Side-chain swaps in a minibinder against an HPt domain-containing protein

The target is an HPt domain-containing protein from Flavobacteriaceae.

Target sequence: MKYSLDKLNELSGGDNEFNASVIETFLLETPEDLAKLQKSVSNKEFDLIYQFAHKIKPNADLLGIETVREHMLAMEGHARGDKDIDAINSLLKEAESELQNAFSEFKAYLR

Starting binder sequence: LSEKERRALATVRRLLRRIDAALEDLSRKRAPPEGDGGEEDEELRASLRRARRDFKSFLLTALRRAARRAQ

Folding the sequences together gives this model.
């Protein structure tokens, strides 16, 4: 699998049942959080862009999705700084692509 | 409590302690420097409280899911 579970294992102390539950929770909740982020970007609601990027970021970090962590961090900076919506849209598009890959790989991992 | 229930509870307590440690680590990495006043510092602190709350909710949801499967 492309994504390292080292951080998750450190948190859980190697509890595989908890690890699987974290991954399942991510697969169930993150599509909704991503949809809220997408809507916020579409509406140029910068406080909400920050809020949902900030919410996704630690979850992605825990599961070793480093690209998404980095993109969420950058979106936060733009949302509270220069409000560069074109940069935010570009970061969102890249994060969407990586999240779709992560969803696929984690679903296969849980089988 | 039965022995099975006692073991399940011990597992939940252990994971709760690890979750608390992860939340504290998140807060430490993002805490503003002490002594800074102003509106932007208060906004950052509110944002950190929200981040901690959301990450805690995510991890507790996962813990409850794991606990239900153990029953």
């Amino acid at each position: 699998m492309k994504y390292s579970l080292d951080k998750l294992n450190e948190l859980s102390g190697g509890d595989n049942e908890f690890n699987a539950s974290v991954i399942e929770t991510f697969l169930l909740e993150t599509p909704e959080d991503l949809a809220k982020l997408q809507k916020s970007v579409s509406n140029k609601e910068f406080d909400l862009i920050y809020q949902f990027a900030h919410k996704i970021k630690p979850n992605a970090d825990l599961l070793g999705i480093e690209t998404v962590r980095e993109h969420m961090l950058a979106m936060e900076g733009h949302a509270r700084g220069d409000k560069d919506i074109d940069a935010i849209n570009s970061l969102l598009k890249e994060a969407e692509s990586e999240l779709q890959n992560a969803f696929s790989e984690f679903k296969a991992y849980l089988r | 409590l039965s022995e099975k229930e006692r073991r399940a509870l011990a597992t939940v307590r252990r994971l709760l302690r690890r979750i608390d440690a992860a939340l504290e680590d998140l807060s430490r990495k993002r805490a503003p420097p002490e002594g800074d006043g102003g509106e932007e510092d208060e906004e950052l602190r509110a944002s950190l409280r929200r981040a901690r709350r959301d990450f805690k909710s995510f991890l507790l949801t996962a813990l409850r899911r794991a606990a239900r499967r153990a029953q």

All structures and changes in binding described here are computed predictions, not measurements.

The binder's Leu15, on its first helix, rests against the target's Ser12, Asp15 and Phe18. What happens on swapping leucine 15 to phenylalanine?

Result: The mutant is a far poorer predicted binder, so the starting design stays. Phe15 still meets Asp15 and Phe18 but leaves Ser12, while the binder's Ile19 and Ala22 lose the target's Phe18 and Leu11, respectively. The larger ring probably props the helix away from the surface.

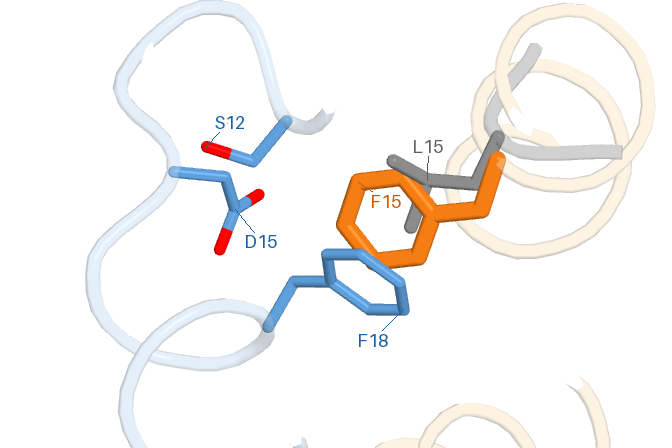
Leucine 15 (gray) to phenylalanine (orange), with the target's Ser12, Asp15 and Phe18 in blue. Each close-up shows one of several predicted models, with close polar atoms joined by dashes; a bond that most other predictions lack is treated as absent in the text.

On the binder's second helix, Ala62 touches the target's Ser21 and Val22, and Arg69 forms a salt bridge with its Glu24. How do alanine 62 to glycine and arginine 69 to leucine fare together?

Result: The pair scores far below the starting design and has no reliable docked structure. Glycine loosens helices and leucine cannot pair with an acid, so either could be responsible.

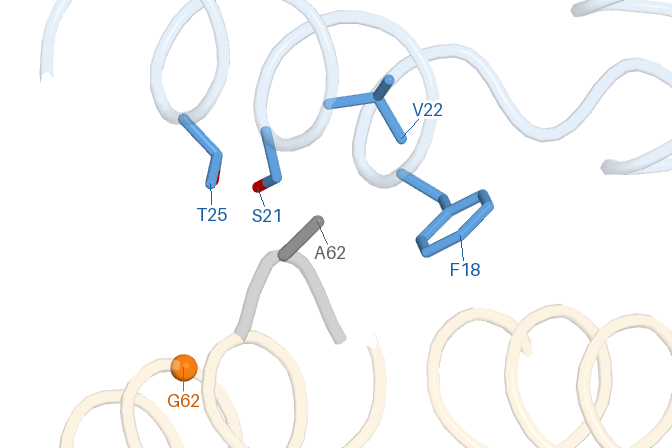
Alanine 62 to glycine, overlaid on the earlier pose near the target's Ser21 and Val22.

The binder's Phe58 lies among the target's Val22, Thr25, Phe26 and Asn59, and Leu63 meets the target's Phe18. What follows from phenylalanine 58 to arginine with leucine 63 to alanine?

Result: These swaps are expected to hurt greatly, and the binder can no longer be placed with confidence. A charge in a largely nonpolar patch and lost cover over Phe18 are both plausible causes.

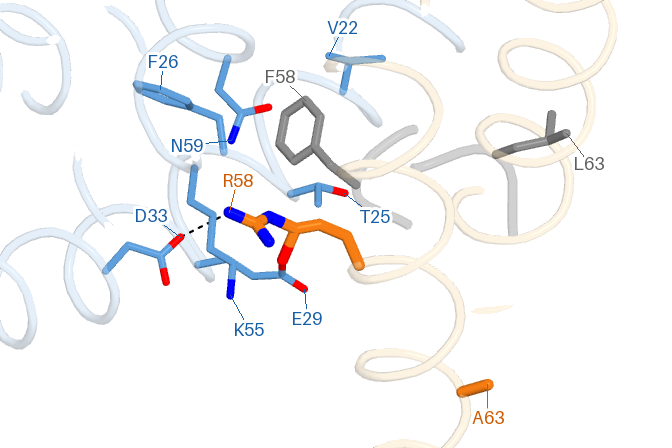
Phenylalanine 58 to arginine and leucine 63 to alanine, with the target's Val22, Thr25, Phe26 and Asn59.

The binder's Thr11 grazes the target's Asp15, while Ala62 and Arg69 retain the contacts described above. What about threonine 11 to aspartate, alanine 62 to glycine and arginine 69 to phenylalanine?

Result: The predicted effect is strongly negative, with no dependable pose. Repulsion between aspartates, a looser helix and the missing salt bridge may all contribute.

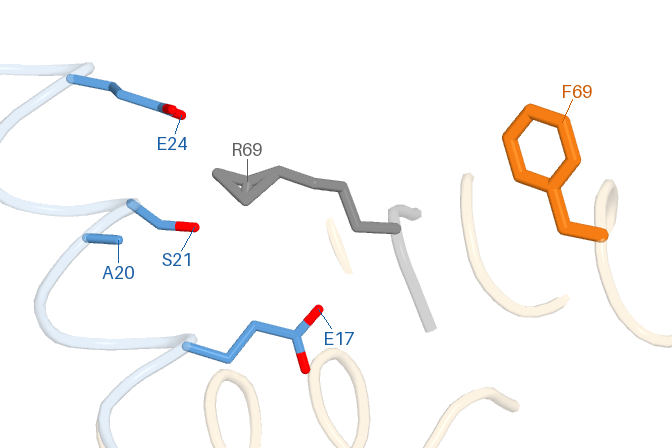
Arginine 69 to phenylalanine, overlaid on the earlier pose near the target's Glu17, Ser21 and Glu24.

Glu43, on the binder's second helix, only just reaches the target's Arg80. What does glutamate 43 to arginine do?

Result: This mutant scores above the start and becomes the best design so far. Arg43 lies against Arg80, and the binder's Ser47 gains a hydrogen bond to Arg80 while losing one to the target's His54. Charge alone would suggest the opposite outcome, but arginines can stack, and the new contacts may outweigh the repulsion.

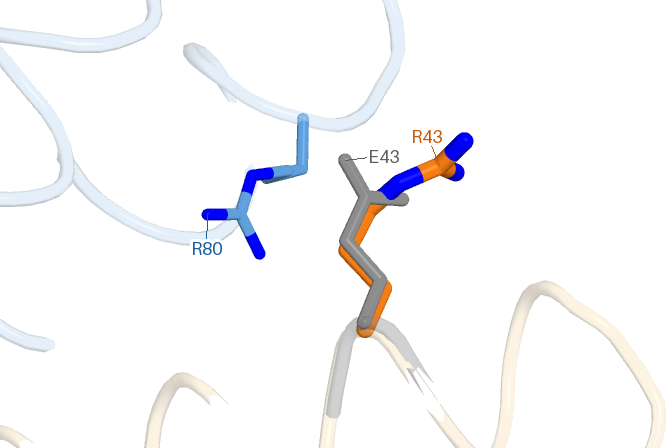
Glutamate 43 to arginine, beside the target's Arg80.

The binder's Leu59 contacts the target's Leu11. With Arg43 carried forward, how does leucine 59 to methionine fare?

Result: It is far inferior by the score, and its placement is uncertain. Since methionine is also hydrophobic, the site seems to need leucine's compact, branched shape.

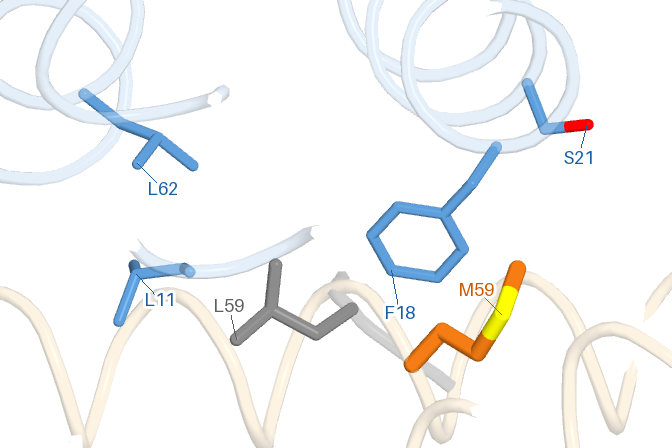
Leucine 59 to methionine, with the target's Leu11, Phe18 and Leu62.

In the best design so far, Arg30 sits near the target's similarly charged Lys57, and Arg65 hydrogen-bonds to the target's Thr25. What comes of arginine 30 to alanine plus arginine 65 to isoleucine?

Result: A much poorer predicted binder emerges, without a trustworthy pose. Losing the hydrogen bond may cost more than any relief of repulsion returns, though the two swaps cannot be separated.

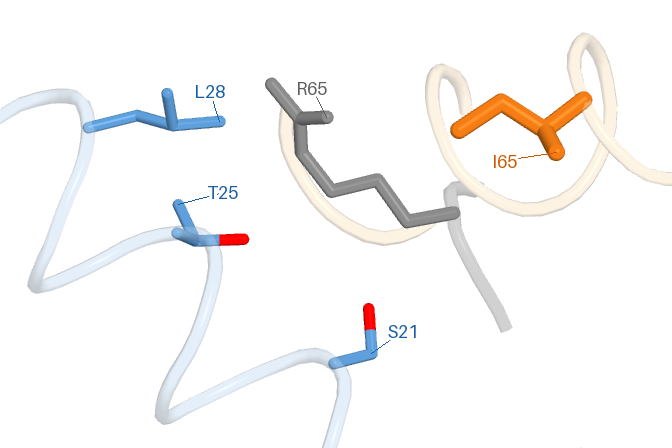
Arginine 65 to isoleucine, overlaid on the earlier pose near the target's Ser21, Thr25 and Leu28.

The binder's Phe55 covers the target's Pro58 and Leu62, one turn from where Leu59 meets the target's Leu11. What if they trade side chains, with phenylalanine 55 to leucine and leucine 59 to phenylalanine?

Result: The exchange is expected to hurt badly and yields no convincing complex. Composition is unchanged, which suggests that the location of each hydrophobic shape matters.

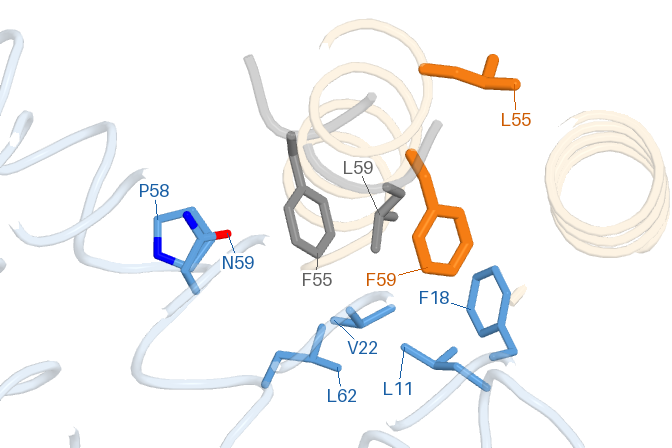
Phenylalanine 55 to leucine and leucine 59 to phenylalanine, with the target's Leu11, Pro58 and Leu62.

The binder's Arg69 still pairs with the target's Glu24. What is the effect of arginine 69 to asparagine alone?

Result: The mutant scores far below the best design so far and cannot be docked reliably. Asparagine is polar but short and neutral, so this single swap points to a need for arginine's reach and charge.

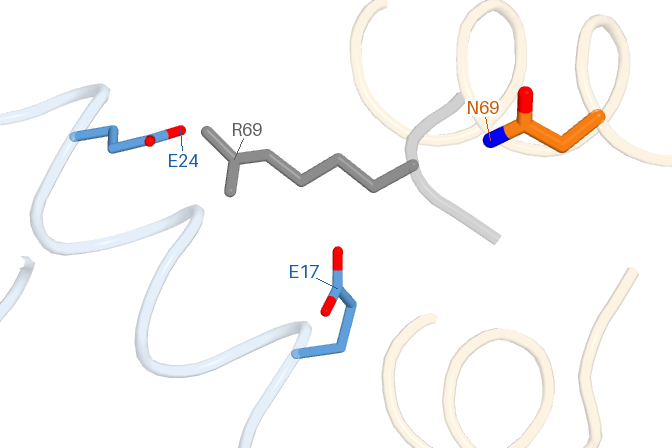
Arginine 69 to asparagine, overlaid on the earlier pose near the target's Glu17 and Glu24.

On the binder's first helix, Arg14 forms a salt bridge with the target's Asp15, while Ile19 and Ala22 touch the target's Phe18 and Leu11. How do arginine 14 to tryptophan, isoleucine 19 to valine and alanine 22 to glycine perform?

Result: Their predicted effect is large and negative, leaving the pose in doubt. Removing a charge pair while trimming nonpolar side chains probably weakens this helix's hold.

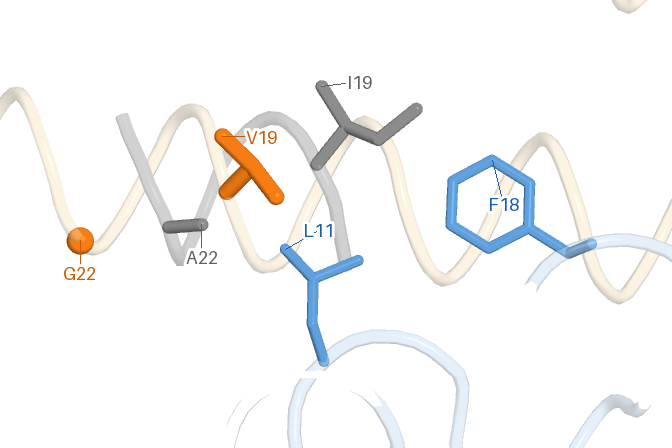
Isoleucine 19 to valine and alanine 22 to glycine, overlaid on the earlier pose near the target's Leu11 and Phe18.

The binder's Thr11 skims the target's Asp15, Phe58 fills the patch around the target's Phe26, and Arg65 bonds to the target's Thr25. What happens with threonine 11 to lysine, phenylalanine 58 to tyrosine and arginine 65 to glutamate?

Result: By the score this mutant is greatly inferior, and no clear binding mode appears. The tyrosine hydroxyl may be hard to bury, or Glu65 may repel the target's Glu24.

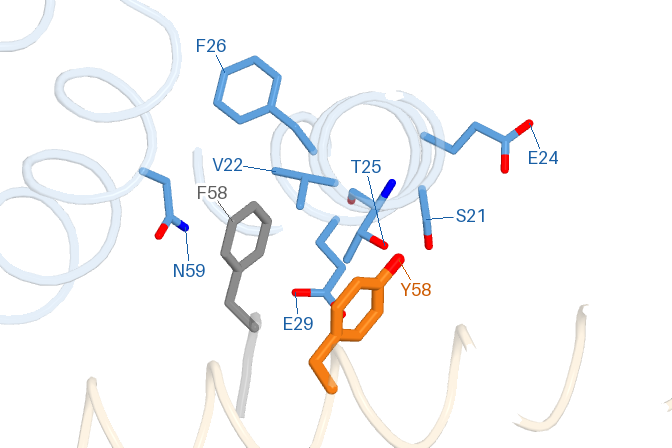
Phenylalanine 58 to tyrosine, overlaid on the earlier pose near the target's Val22, Thr25, Phe26 and Asn59.

The binder's Ser27 makes no lasting target contact, and Leu48 only brushes the target's His54. What do serine 27 to threonine and leucine 48 to phenylalanine do?

Result: They are expected to help, and both join Arg43 in the best design so far. Neither gains a contact, so direct interactions do not explain the improvement. Elsewhere, the binder's Arg18 settles against the target's Gly13 and Arg30 is no longer close to the target's Lys57, perhaps through a small shift of the helices.

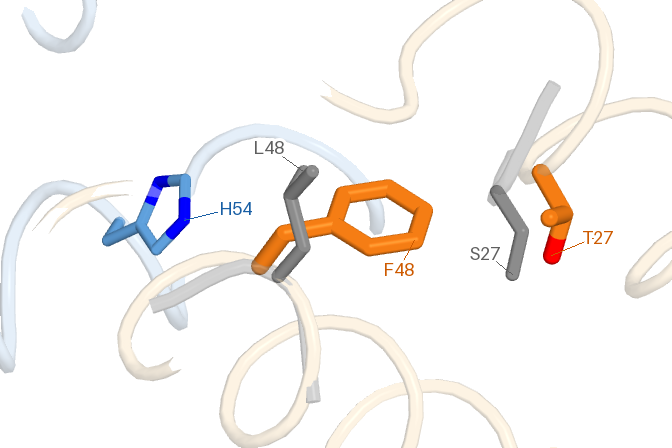
Leucine 48 to phenylalanine and serine 27 to threonine, with the target's His54.

The binder's Val12 and Leu26 have no consistent target partners, while Ser47 touches the target's Tyr50 and hydrogen-bonds to its Arg80. What follows from valine 12 to threonine, leucine 26 to phenylalanine and serine 47 to aspartate?

Result: The mutant is a better predicted binder, and all three swaps are carried forward. Thr12 stays off the interface, Phe26 reaches the target's Pro58, and Asp47 keeps Tyr50 while forming a salt bridge with Arg80. The binder's Arg30 gains a salt bridge to the target's Asp61, although Arg43 loses one to the target's own Asp47. The ring against proline and the new charge pairs plausibly help, but no single swap can be credited.

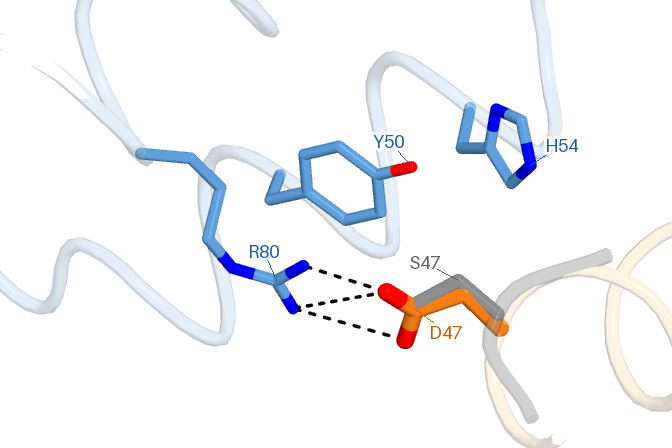
Serine 47 to aspartate, with the target's Tyr50, His54 and Arg80.

The binder's Asp54 lies against the target's Lys55, and Thr61 against the target's Thr25. How does aspartate 54 to tyrosine with threonine 61 to tyrosine turn out?

Result: It scores far below the best design so far, with no credible pose. The rings may crowd spaces suited to small residues, and Lys55 also loses an oppositely charged neighbor.

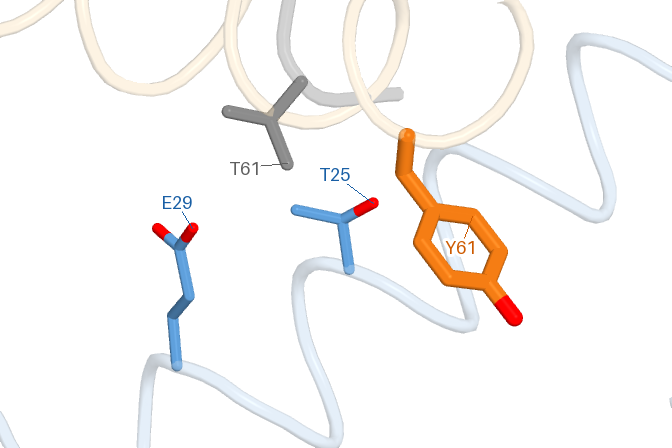
Threonine 61 to tyrosine, overlaid on the earlier pose near the target's Thr25 and Glu29.

The binder's Arg50, Phe58 and Leu63 meet the target's Gln51, Phe26 patch and Phe18, respectively. What about arginine 50 to glutamine, phenylalanine 58 to valine and leucine 63 to histidine?

Result: The predicted effect is sharply negative, and the docking is unresolved. Valine probably underfills the patch, and histidine is a more polar partner for Phe18, though each swap's share is unknown.

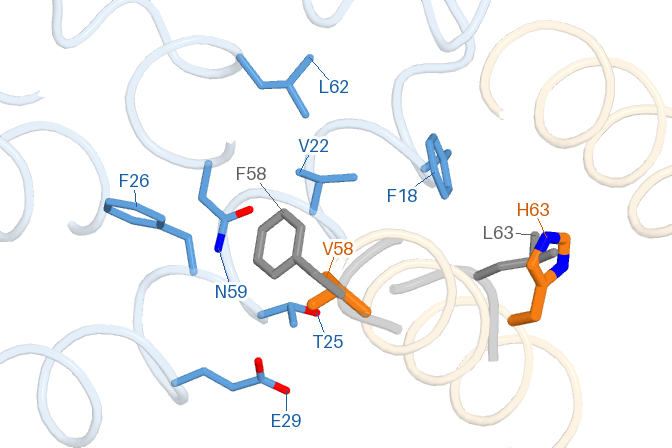
Phenylalanine 58 to valine and leucine 63 to histidine, overlaid on the earlier pose near the target's Phe18, Val22 and Phe26.

The binder's Leu15 now touches the target's Asp15 and Phe18, and Asp54 still meets the target's Lys55. What do leucine 15 to tryptophan and aspartate 54 to lysine bring?

Result: This is a far poorer predicted binder. Trp15 keeps Phe18 and hydrogen-bonds to Asp15, but Lys54 has no stable contact, perhaps because Lys55 repels it. The binder's Arg18 loses its packing against the target's Leu11 and trades hydrogen bonds to the backbone of Glu10 and Leu11 for one to that of Ser12. As with phenylalanine, bulk at position 15 seems to dislodge neighbors.

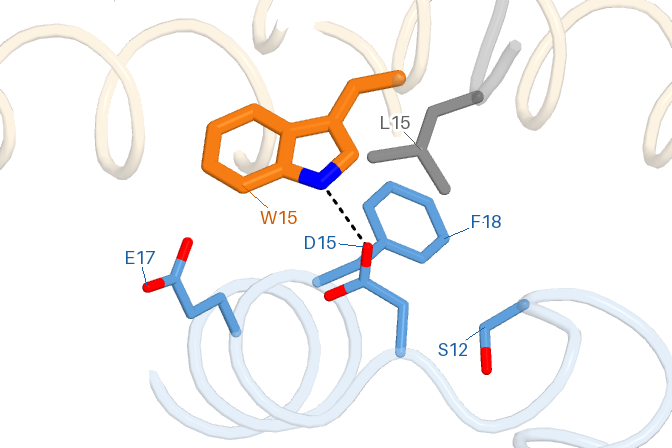
Leucine 15 to tryptophan, with the target's Ser12, Asp15 and Phe18.

Ala21, on the binder's first helix, has no regular contact with the target. What does alanine 21 to glutamate do?

Result: The predicted effect is about neutral, and the swap is not kept. Glu21 also finds no target partner, probably because it faces solvent.

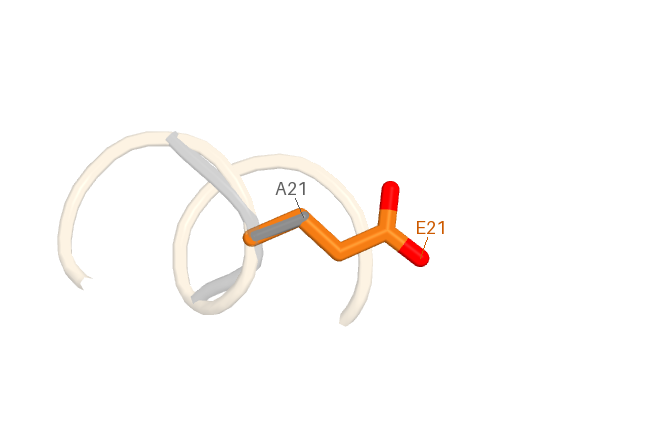
Alanine 21 to glutamate, with no target residue near enough to draw.

The binder's Arg43 and Ala51 rest on the target's Arg80 and His54, and Arg69 pairs with the target's Glu24. How do arginine 43 to tyrosine, alanine 51 to leucine and arginine 69 to serine fare?

Result: Together they are expected to hurt severely, and the binder finds no settled position. Losing Arg69 could suffice, judging by the asparagine mutant, though leucine may also crowd His54.

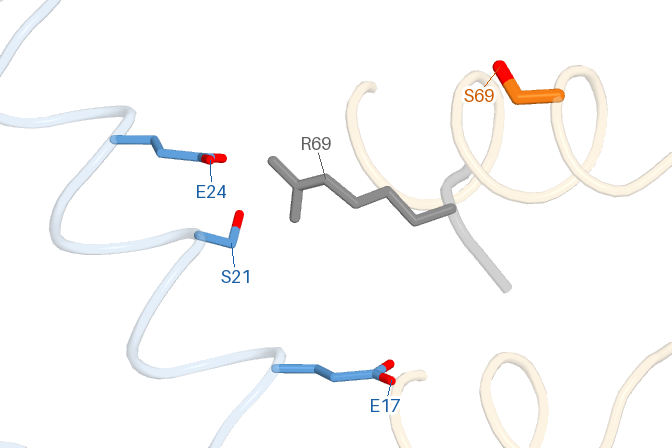
Arginine 69 to serine, overlaid on the earlier pose near the target's Glu17, Ser21 and Glu24.

The best design overall is a far better predicted binder than the start, with a confidently modelled interface. It carries valine 12 to threonine, leucine 26 to phenylalanine, serine 27 to threonine, glutamate 43 to arginine, serine 47 to aspartate and leucine 48 to phenylalanine.

Final binder sequence: LSEKERRALATTRRLLRRIDAALEDFTRKRAPPEGDGGEEDERLRADFRRARRDFKSFLLTALRRAARRAQ

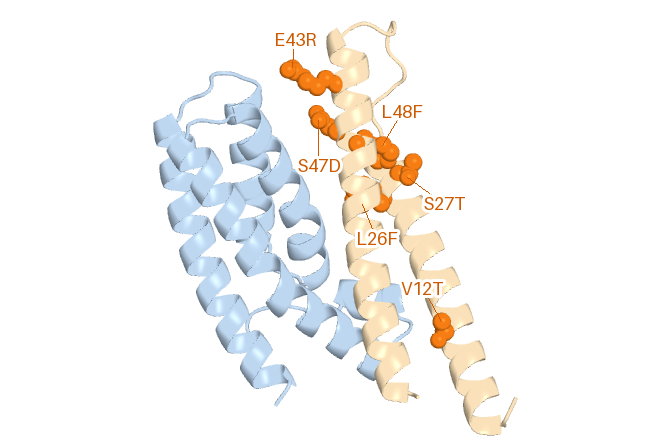
The final complex, with the target pale blue, the binder pale orange and side chains that differ from the start as orange spheres.

The predictions favor a binder that preserves a closely fitted nonpolar center. Its Leu15, Ile19 and Leu63 gather around the target's Phe18, and its Ala22 and Leu59 meet the target's Leu11. Its Phe55 covers the target's Pro58 and Leu62, while its Phe58 and small Ala62 lie by the target's Val22. Single swaps support leucine at positions 15 and 59; the case for the others rests on contacts and combined swaps.

Around that center, the predictions favor complementary charge: binder arginines at 14, 30 and 69 facing the target's Asp15, Asp61 and Glu24, and binder aspartates at 47 and 54 facing the target's Arg80 and Lys55. Of these, Arg69 has the most direct support. The binder's Arg18 adds hydrogen bonds to the target's backbone. The predicted gains come from the margins, with Arg43 helping by itself, and Phe26 and Asp47 adding or upgrading contacts as part of a group.

The changes to avoid, by these predictions, are large aromatic rings at binder position 15, reshaping Leu59 and removing Arg69. Combined swaps also argue, less directly, against replacing Phe58, putting glycine in the contacting helices, and adding bulk or positive charge opposite the target's Lys55.